The target is the CarD-like/TRCF RNAP-interacting domain-containing protein of an Anaerolineae bacterium.

Target sequence: MNDSSNGEFAVYDRVVHPAHGPGLITAVEQIDAAIAGFRRYYVIDIYEQNLTVRVPVRRADRLGLRSVMSSDRLGNVLQTLRSEPNSLPDDYKRRQATVRERIKVTRPVELAEVIRDLFWHGEKHHLTSVDTQLLRSSMDRLAWEMACAADSTPGDSLEQINLALGAPATNGTATQ

Starting minibinder: MSATPDPDGKDPTFAFPRGADPAEVRLQIILFILVANWPENNDEILSPLSPDERRQVLAQLDPARAEYLRRRR

Predicted complex (target, then binder):
């Protein structure tokens, strides 16, 4: 297989933290305390929040740190947003639990599926304030990663998301 | 600032406000390591610190230990 150097990020790599979203590695720092071999941390400036996060280099894969998607994946994300939605539970407690579990998977296509499904649920039914917050935060997270991948702005990426959601659904919106 | 639990219990992630003083960030990480290992390895953990830094870290030790134990419940 590939050499071990492929498993480490470099300064200026764009990455996604599973809890905090996409960001930029600005440094690899060493902690002077020589305990348990925990010597190096990625220093990551998070785009969406005013935070700097430090992630242990040796634990980064297990903690779910990953590269920002490549730009050639943007089409797949947009196509997912346009595709036929899956239904969500009518009961708001079950729906919100389902959405929260799916959001824990931070990959862009899966996040696009959640956005699509929740958006279209709201077009046919009522969204609670919590549903609206989940939808908005998911759209913001996806927009930031798309912006990183496209070297554009999150505002432009959010516009692309909204256009993809607002386009006539290829899978059935005309029957409504 | 915060420490996110490490699933293996060894090596947390840390989140700080952007622009936090790097020297203070370093001390807070060392304080966490000291608390997480308490009462073991104290001399080794503290050995890289200057006297002023050591004093600053040790001044925060009792409240940090109380906070750590509270979060473990």
């Amino acid at each position: 297989m590939n050499d071990s150097s492929n498993g480490e990020f470099a300064v200026y790599d764009r990455v996604v933290h599973p809890a905090h979203g996409p960001g930029l590695i600005t440094a690899v720092e060493q902690i002077d305390a020589a305990i348990a071999g925990f010597r190096r941390y990625y220093v990551i400036d998070i785009y969406e929040q005013n935070l700097t996060v430090r992630v242990p280099v040796r634990r980064a894969d297990r903690l779910g740190l990953r590269s920002v998607m490549s730009s050639d994946r943007l089409g797949n994300v947009l196509q997912t947003l346009r595709s036929e939605p899956n239904s969500l539970p009518d009961d708001y407690k079950r729906r919100q639990a389902t959405v929260r579990e799916r959001i824990k998977v931070t990959r862009p296509v899966e996040l696009a599926e959640v956005i699509r499904d929740l958006f279209w649920h709201g077009e046919k039914h009522h969204l609670t304030s919590v549903d609206t917050q989940l939808l908005r935060s998911s759209m913001d997270r996806l927009a930031w990663e798309m912006a990183c991948a496209a070297d554009s702005t999150p505002g432009d990426s959010l516009e692309q998301i909204n256009l993809a959601l607002g386009a006539p659904a290829t899978n059935g919106t005309a029957t409504q | 600032m915060s420490a996110t639990p490490d699933p293996d219990g060894k090596d947390p992630t840390f989140a700080f406000p952007r622009g936090a003083d790097p020297a203070e960030v370093r001390l807070q990480i060392i304080l966490f390591i000291l608390v997480a290992n308490w009462p073991e390895n104290n001399d080794e953990i503290l050995s890289p610190l200057s006297p002023d830094e050591r004093r600053q870290v040790l001044a925060q030790l009792d409240p940090a230990r109380a906070e750590y134990l509270r979060r473990r419940r």

All structures and binding outcomes here are computational estimates, and none has been measured.

Do the binder mutations K10R, P12L, F32W and N42R leave binding intact? Yes, predicted binding is essentially untouched, so the starting sequence remains the working design. Positions 32 and 42 make no steady contact before or after, while 10 and 12 at most graze the target. Binder D11 loses its salt bridge to target R58, with little apparent net cost.

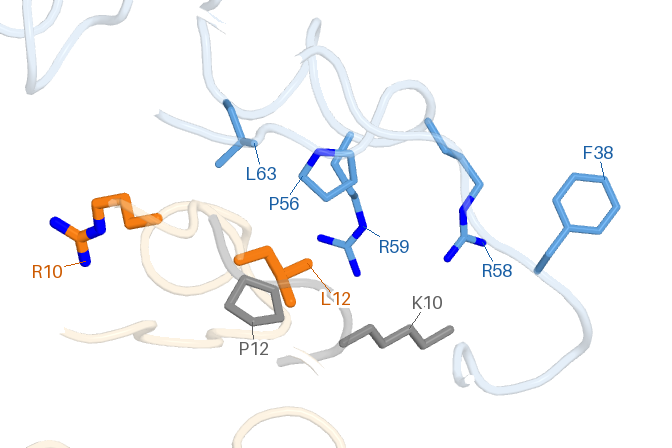
P12L and K10R near target P56, R58 and R59, with old side chains in gray, new ones in orange and target residues in blue. Only one of the repeated predictions is pictured each time, with dashes for its possible hydrogen bonds; the description keeps to bonds found in a majority of the models.

With T13M, F14K, F16Y and R18K, is binding tightened or loosened? Greatly loosened, by prediction, and no reliable bound structure emerges. The original T13 and F14 rest on target V55 and Y41, while F14, F16 and R18 form backbone hydrogen bonds to target R54, T52 and N50. Changing all four may disrupt this strand pairing, though none can be blamed alone.

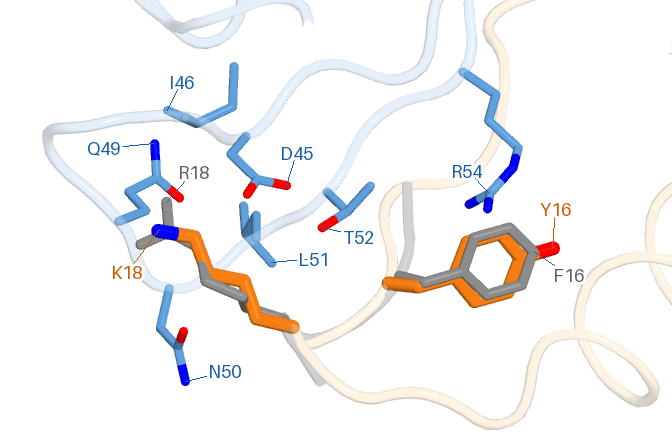
R18K and F16Y beside target D45, N50, T52 and R54.

Is binding lost with F14M, R18H, N41D and E44A? No, it is predicted to be preserved, and the working design stays as it is. M14 gives up target Y41, H18 keeps only target N50, and A44 leaves target I35. Yet the backbone bonds to target R54 and N50 survive, and binder I29 now reaches target Y41, which may offset the losses.

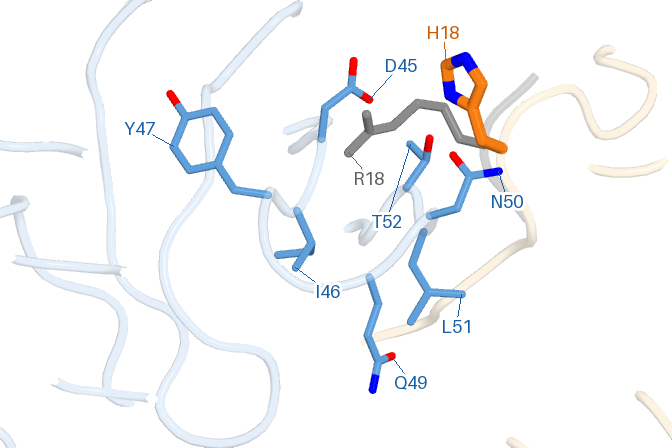
R18H near target D45, N50 and L51.

Does R71L give better affinity than the working design has? No, predicted affinity is about equal, and the mutation is left behind. Neither arginine nor leucine makes steady target contact from this spot in the binder's third helix.

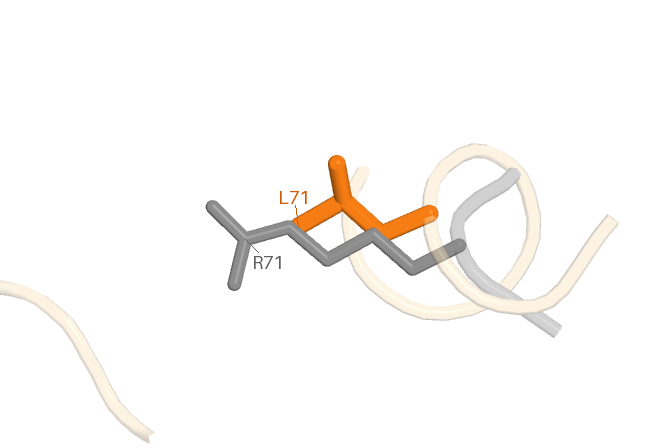
R71L, with no target residue near enough to show.

Does K10M leave binding intact? Yes, and it improves predicted binding, so M10 enters the working design. The loop lysine only brushed target R59, and methionine has no steady partner, so direct contacts do not explain the gain. Removing a positive charge near the target's arginines may help, which would fit the lack of gain in the step containing K10R. Elsewhere, binder T13 gains a hydrogen bond to target H17.

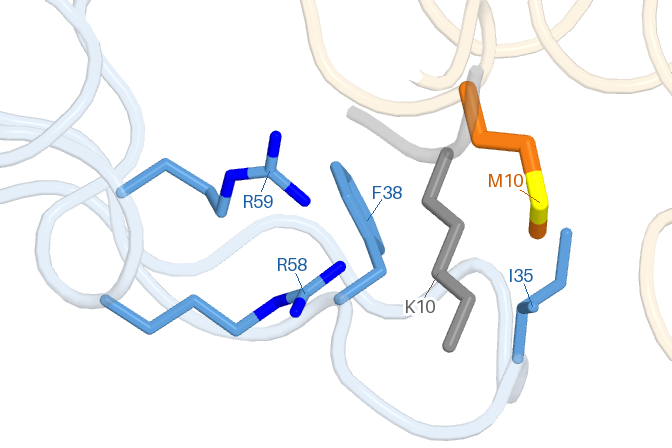
K10M near target F38, R58 and R59.

With D11A, P12F, T13S and E24D, is binding tightened or loosened? Tightened, by the look of the model, and all four are carried forward. A11 gives up the salt bridge to target R58 but still lies against target R59. S13 keeps the hydrogen bond to target H17 and packs on target V55, while F12 makes only glancing contact and D24 nothing steady. Binder T4 and D6 now meet target H17 and L63, and binder D8 pairs with target R62. The binder's N-terminal stretch may sit better, but the credit belongs to the group.

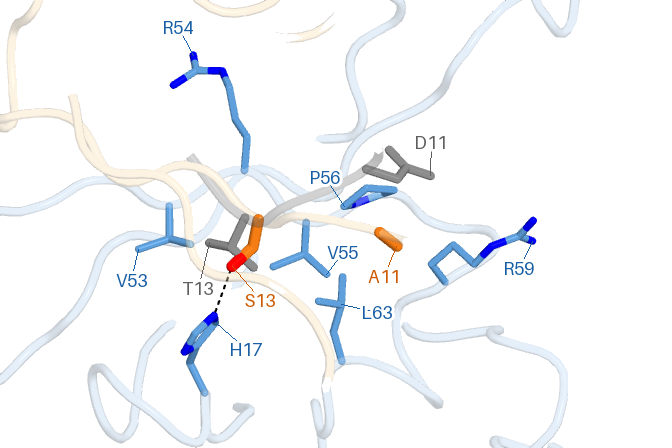
T13S and D11A among target H17, V55, P56 and R59.

Is binding lost with A23R and N37M? Yes, predicted binding declines, and both are dropped. Position 23 has no steady contact either way. M37 reaches the hydrophobic target residues I35 and F38, where asparagine only skimmed I35, while binder A15 loses target H20. The added packing makes the decline hard to explain from contacts.

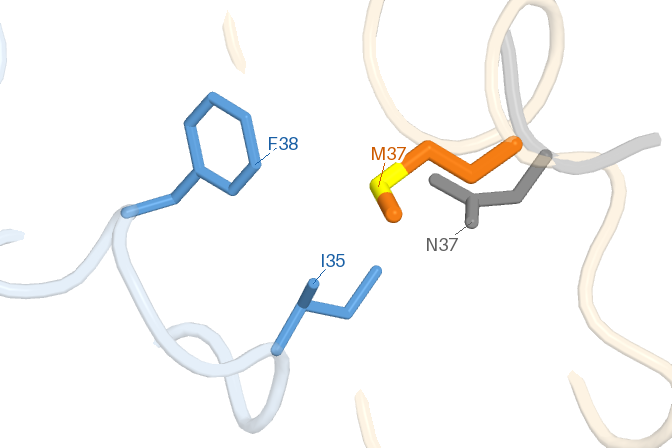
N37M beside target I35 and F38.

Do A11Y and I29Y give better affinity than the working design has? No, predicted affinity is far poorer. Y29 keeps isoleucine's contact with target I31, adds target Y41, and hydrogen-bonds to target E29 and R54. But Y11 only grazes the surface where alanine sat against target R59, and binder T4, D6 and D8 lose contacts with target H17, L63 and R62. A bulky ring at 11 may displace the N-terminal stretch, although neither tyrosine is tried alone.

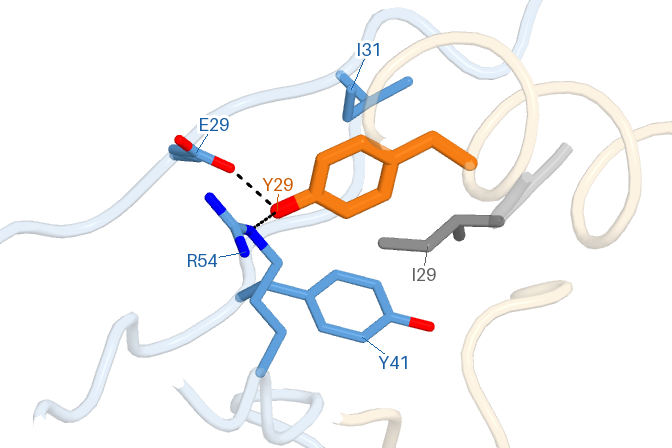
I29Y among target E29, I31, Y41 and R54.

Does F14L leave binding intact? No, it impairs predicted binding, and F14 stays. Leucine keeps the backbone bond to target R54 but loses the ring's packing against target Y41, which binder I29 now touches. Binder A15 also comes off target H20. Either loss could contribute in this sequence.

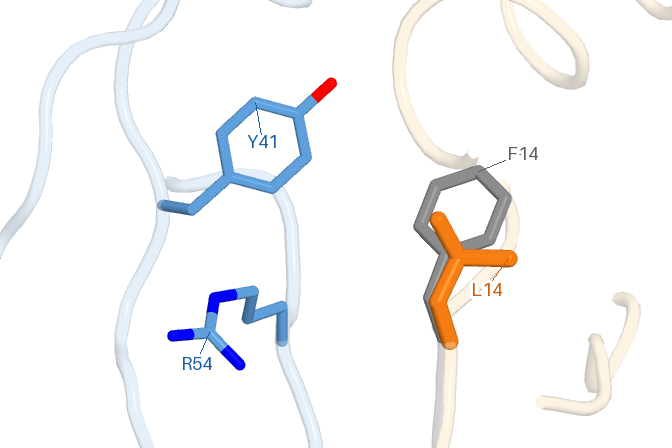
F14L next to target Y41 and R54.

With D6F, F16N, N41T and E44D, is binding tightened or loosened? Sharply loosened, according to the model. F6 loses the aspartate's salt bridge to target R62 and its contact with target L63, and binder T4, D8 and A11 shed contacts too. T41 and D44 draw back from target I35, while N16 keeps the backbone bond to target T52. Losing an acid beside an arginine is one plausible cause among several.

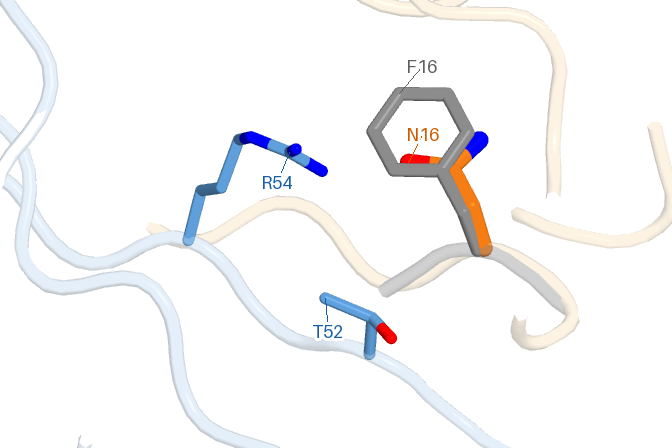
F16N next to target T52 and R54.

Is binding lost with F16H? Yes, predicted binding weakens, so phenylalanine is retained. Histidine keeps the backbone bond to target T52, adds packing there and hydrogen-bonds to target R54, but binder T4 and D6 lose target H17 and L63. A nonpolar ring may hold this strand in place better, which would also fit the poor results of the steps containing F16Y and F16N.

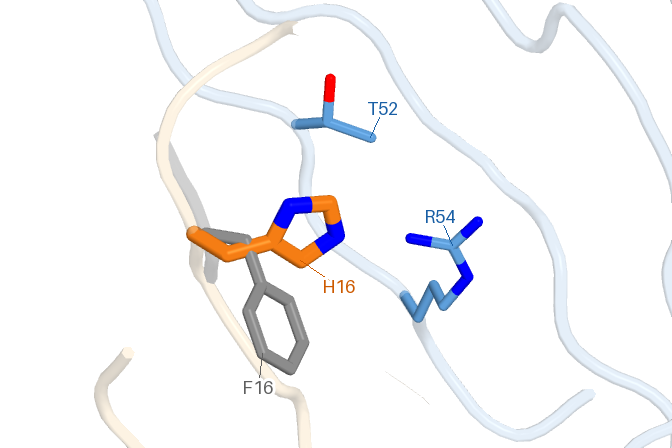
F16H alongside target T52 and R54.

Do P5L and F14L give better affinity than the working design has? Yes, predicted affinity is better, and both are adopted. L14 again keeps its backbone bond to target R54 and cedes target Y41 to binder I29. Binder F12 and F16 gain packing on target F38 and R54. Since F14L alone did worse, P5L makes the difference in this pairing, yet L5 only grazes target L63, as proline did. Perhaps removing proline's backbone constraint lets the first strand settle better.

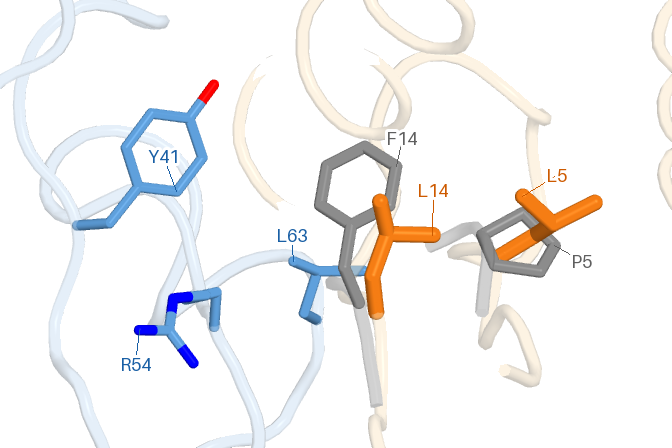
F14L and P5L with target Y41, R54 and L63.

Do S2T and A11I leave binding intact? No, predicted binding suffers, and neither is kept. T2 loses serine's faint touch on target H20, and I11 loses alanine's packing against target R59 and L63. Together with the A11Y step, this suggests that large side chains fit poorly at 11, though both came with another mutation.

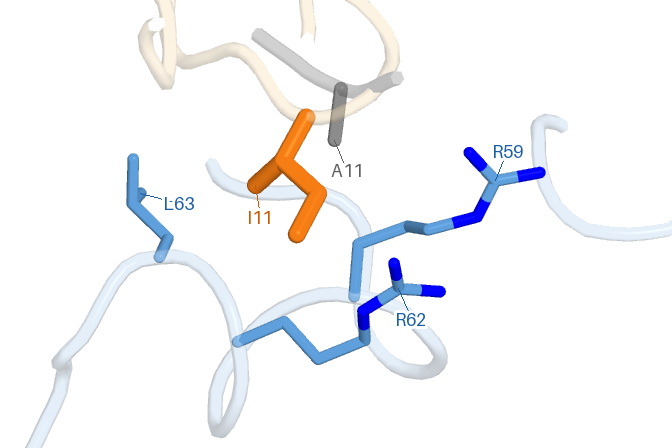
A11I near target R59, R62 and L63.

With F12V and P48T, is binding tightened or loosened? Much loosened, in the prediction. V12 no longer reaches target F38, and T48 only skims target D32, where proline packed. Binder T4 and A15 also lose target H17 and H20. Lost aromatic packing or a less rigid loop at 48 could each be responsible.

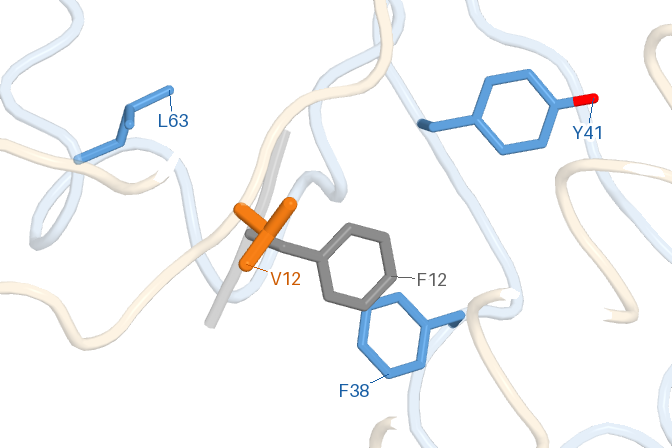
F12V near target F38, Y41 and L63.

Is binding lost with V25L and I33T? Yes, predicted binding falls steeply, and the model cannot place the binder with confidence. From the binder's first helix, V25 lay against target R54 and I33 against target F38. Leucine may crowd the first site, or the smaller, polar threonine may cover the second poorly.

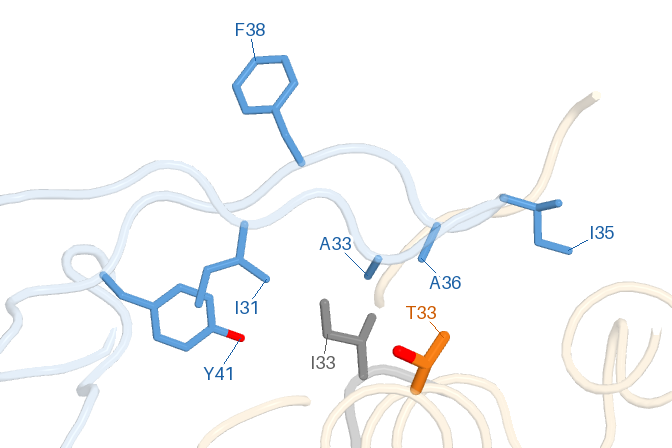
I33T near target I31, I35 and F38.

Do I29R and I45M give better affinity than the working design has? No, predicted affinity is much poorer, with no dependable bound arrangement. I29 nestled among target I31, Y41 and R54, and I45 touched target I35. Arginine would bring a positive charge into a largely hydrophobic site beside another arginine, a likely problem, though methionine may share the blame.

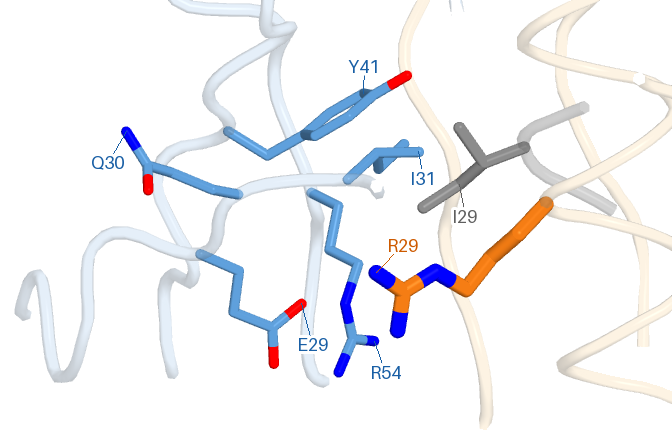
I29R among target I31, Y41 and R54.

The best design overall is the one reached with P5L and F14L, which also carries K10M, D11A, P12F, T13S and E24D. It is predicted to bind far better than the start, with a confidently modelled interface.

Final sequence: MSATLDPDGMAFSLAFPRGADPADVRLQIILFILVANWPENNDEILSPLSPDERRQVLAQLDPARAEYLRRRR

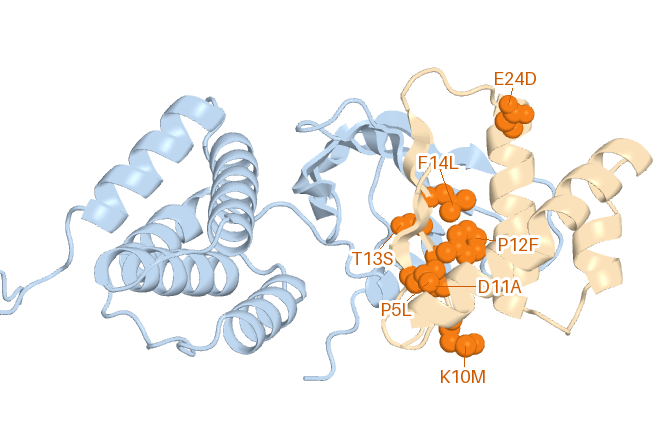
The whole final complex, with the target in pale blue, the binder in pale orange and side chains that differ from the start as orange spheres.

What does this target want from a binder? The predictions favor a strand whose backbone at positions 14, 16 and 18 pairs with target R54, T52 and N50. Along it, they favor an aromatic at 12 against target F38, a small hydroxyl side chain at 13 for target H17, and phenylalanine at 16. Leucine at 14 is favored only alongside L5. R18 adds a salt bridge to target D45, although histidine is tolerated there in one combination.

Toward the binder's N-terminus, the favored design has T4 against target H17, an acid at 6 for target R62, an uncharged residue at 10, and a small one at 11 against target R59 and L63. Its helices supply branched hydrophobic side chains: V25 and I29 for target R54, I31 and Y41, I33 for target F38, and I45 for target I35. Binder N41, E44 and P48 complete the contact with the target loop from D32 to I35.

The predictions argue against a polar residue at 16 and, less firmly because the mutations came in groups, against bulk at 11, a small residue at 12, and polar or charged residues at 29 and 33. Above all, they disfavor new local contacts that come at the cost of the binder's N-terminal hold on target H17, R62 and L63.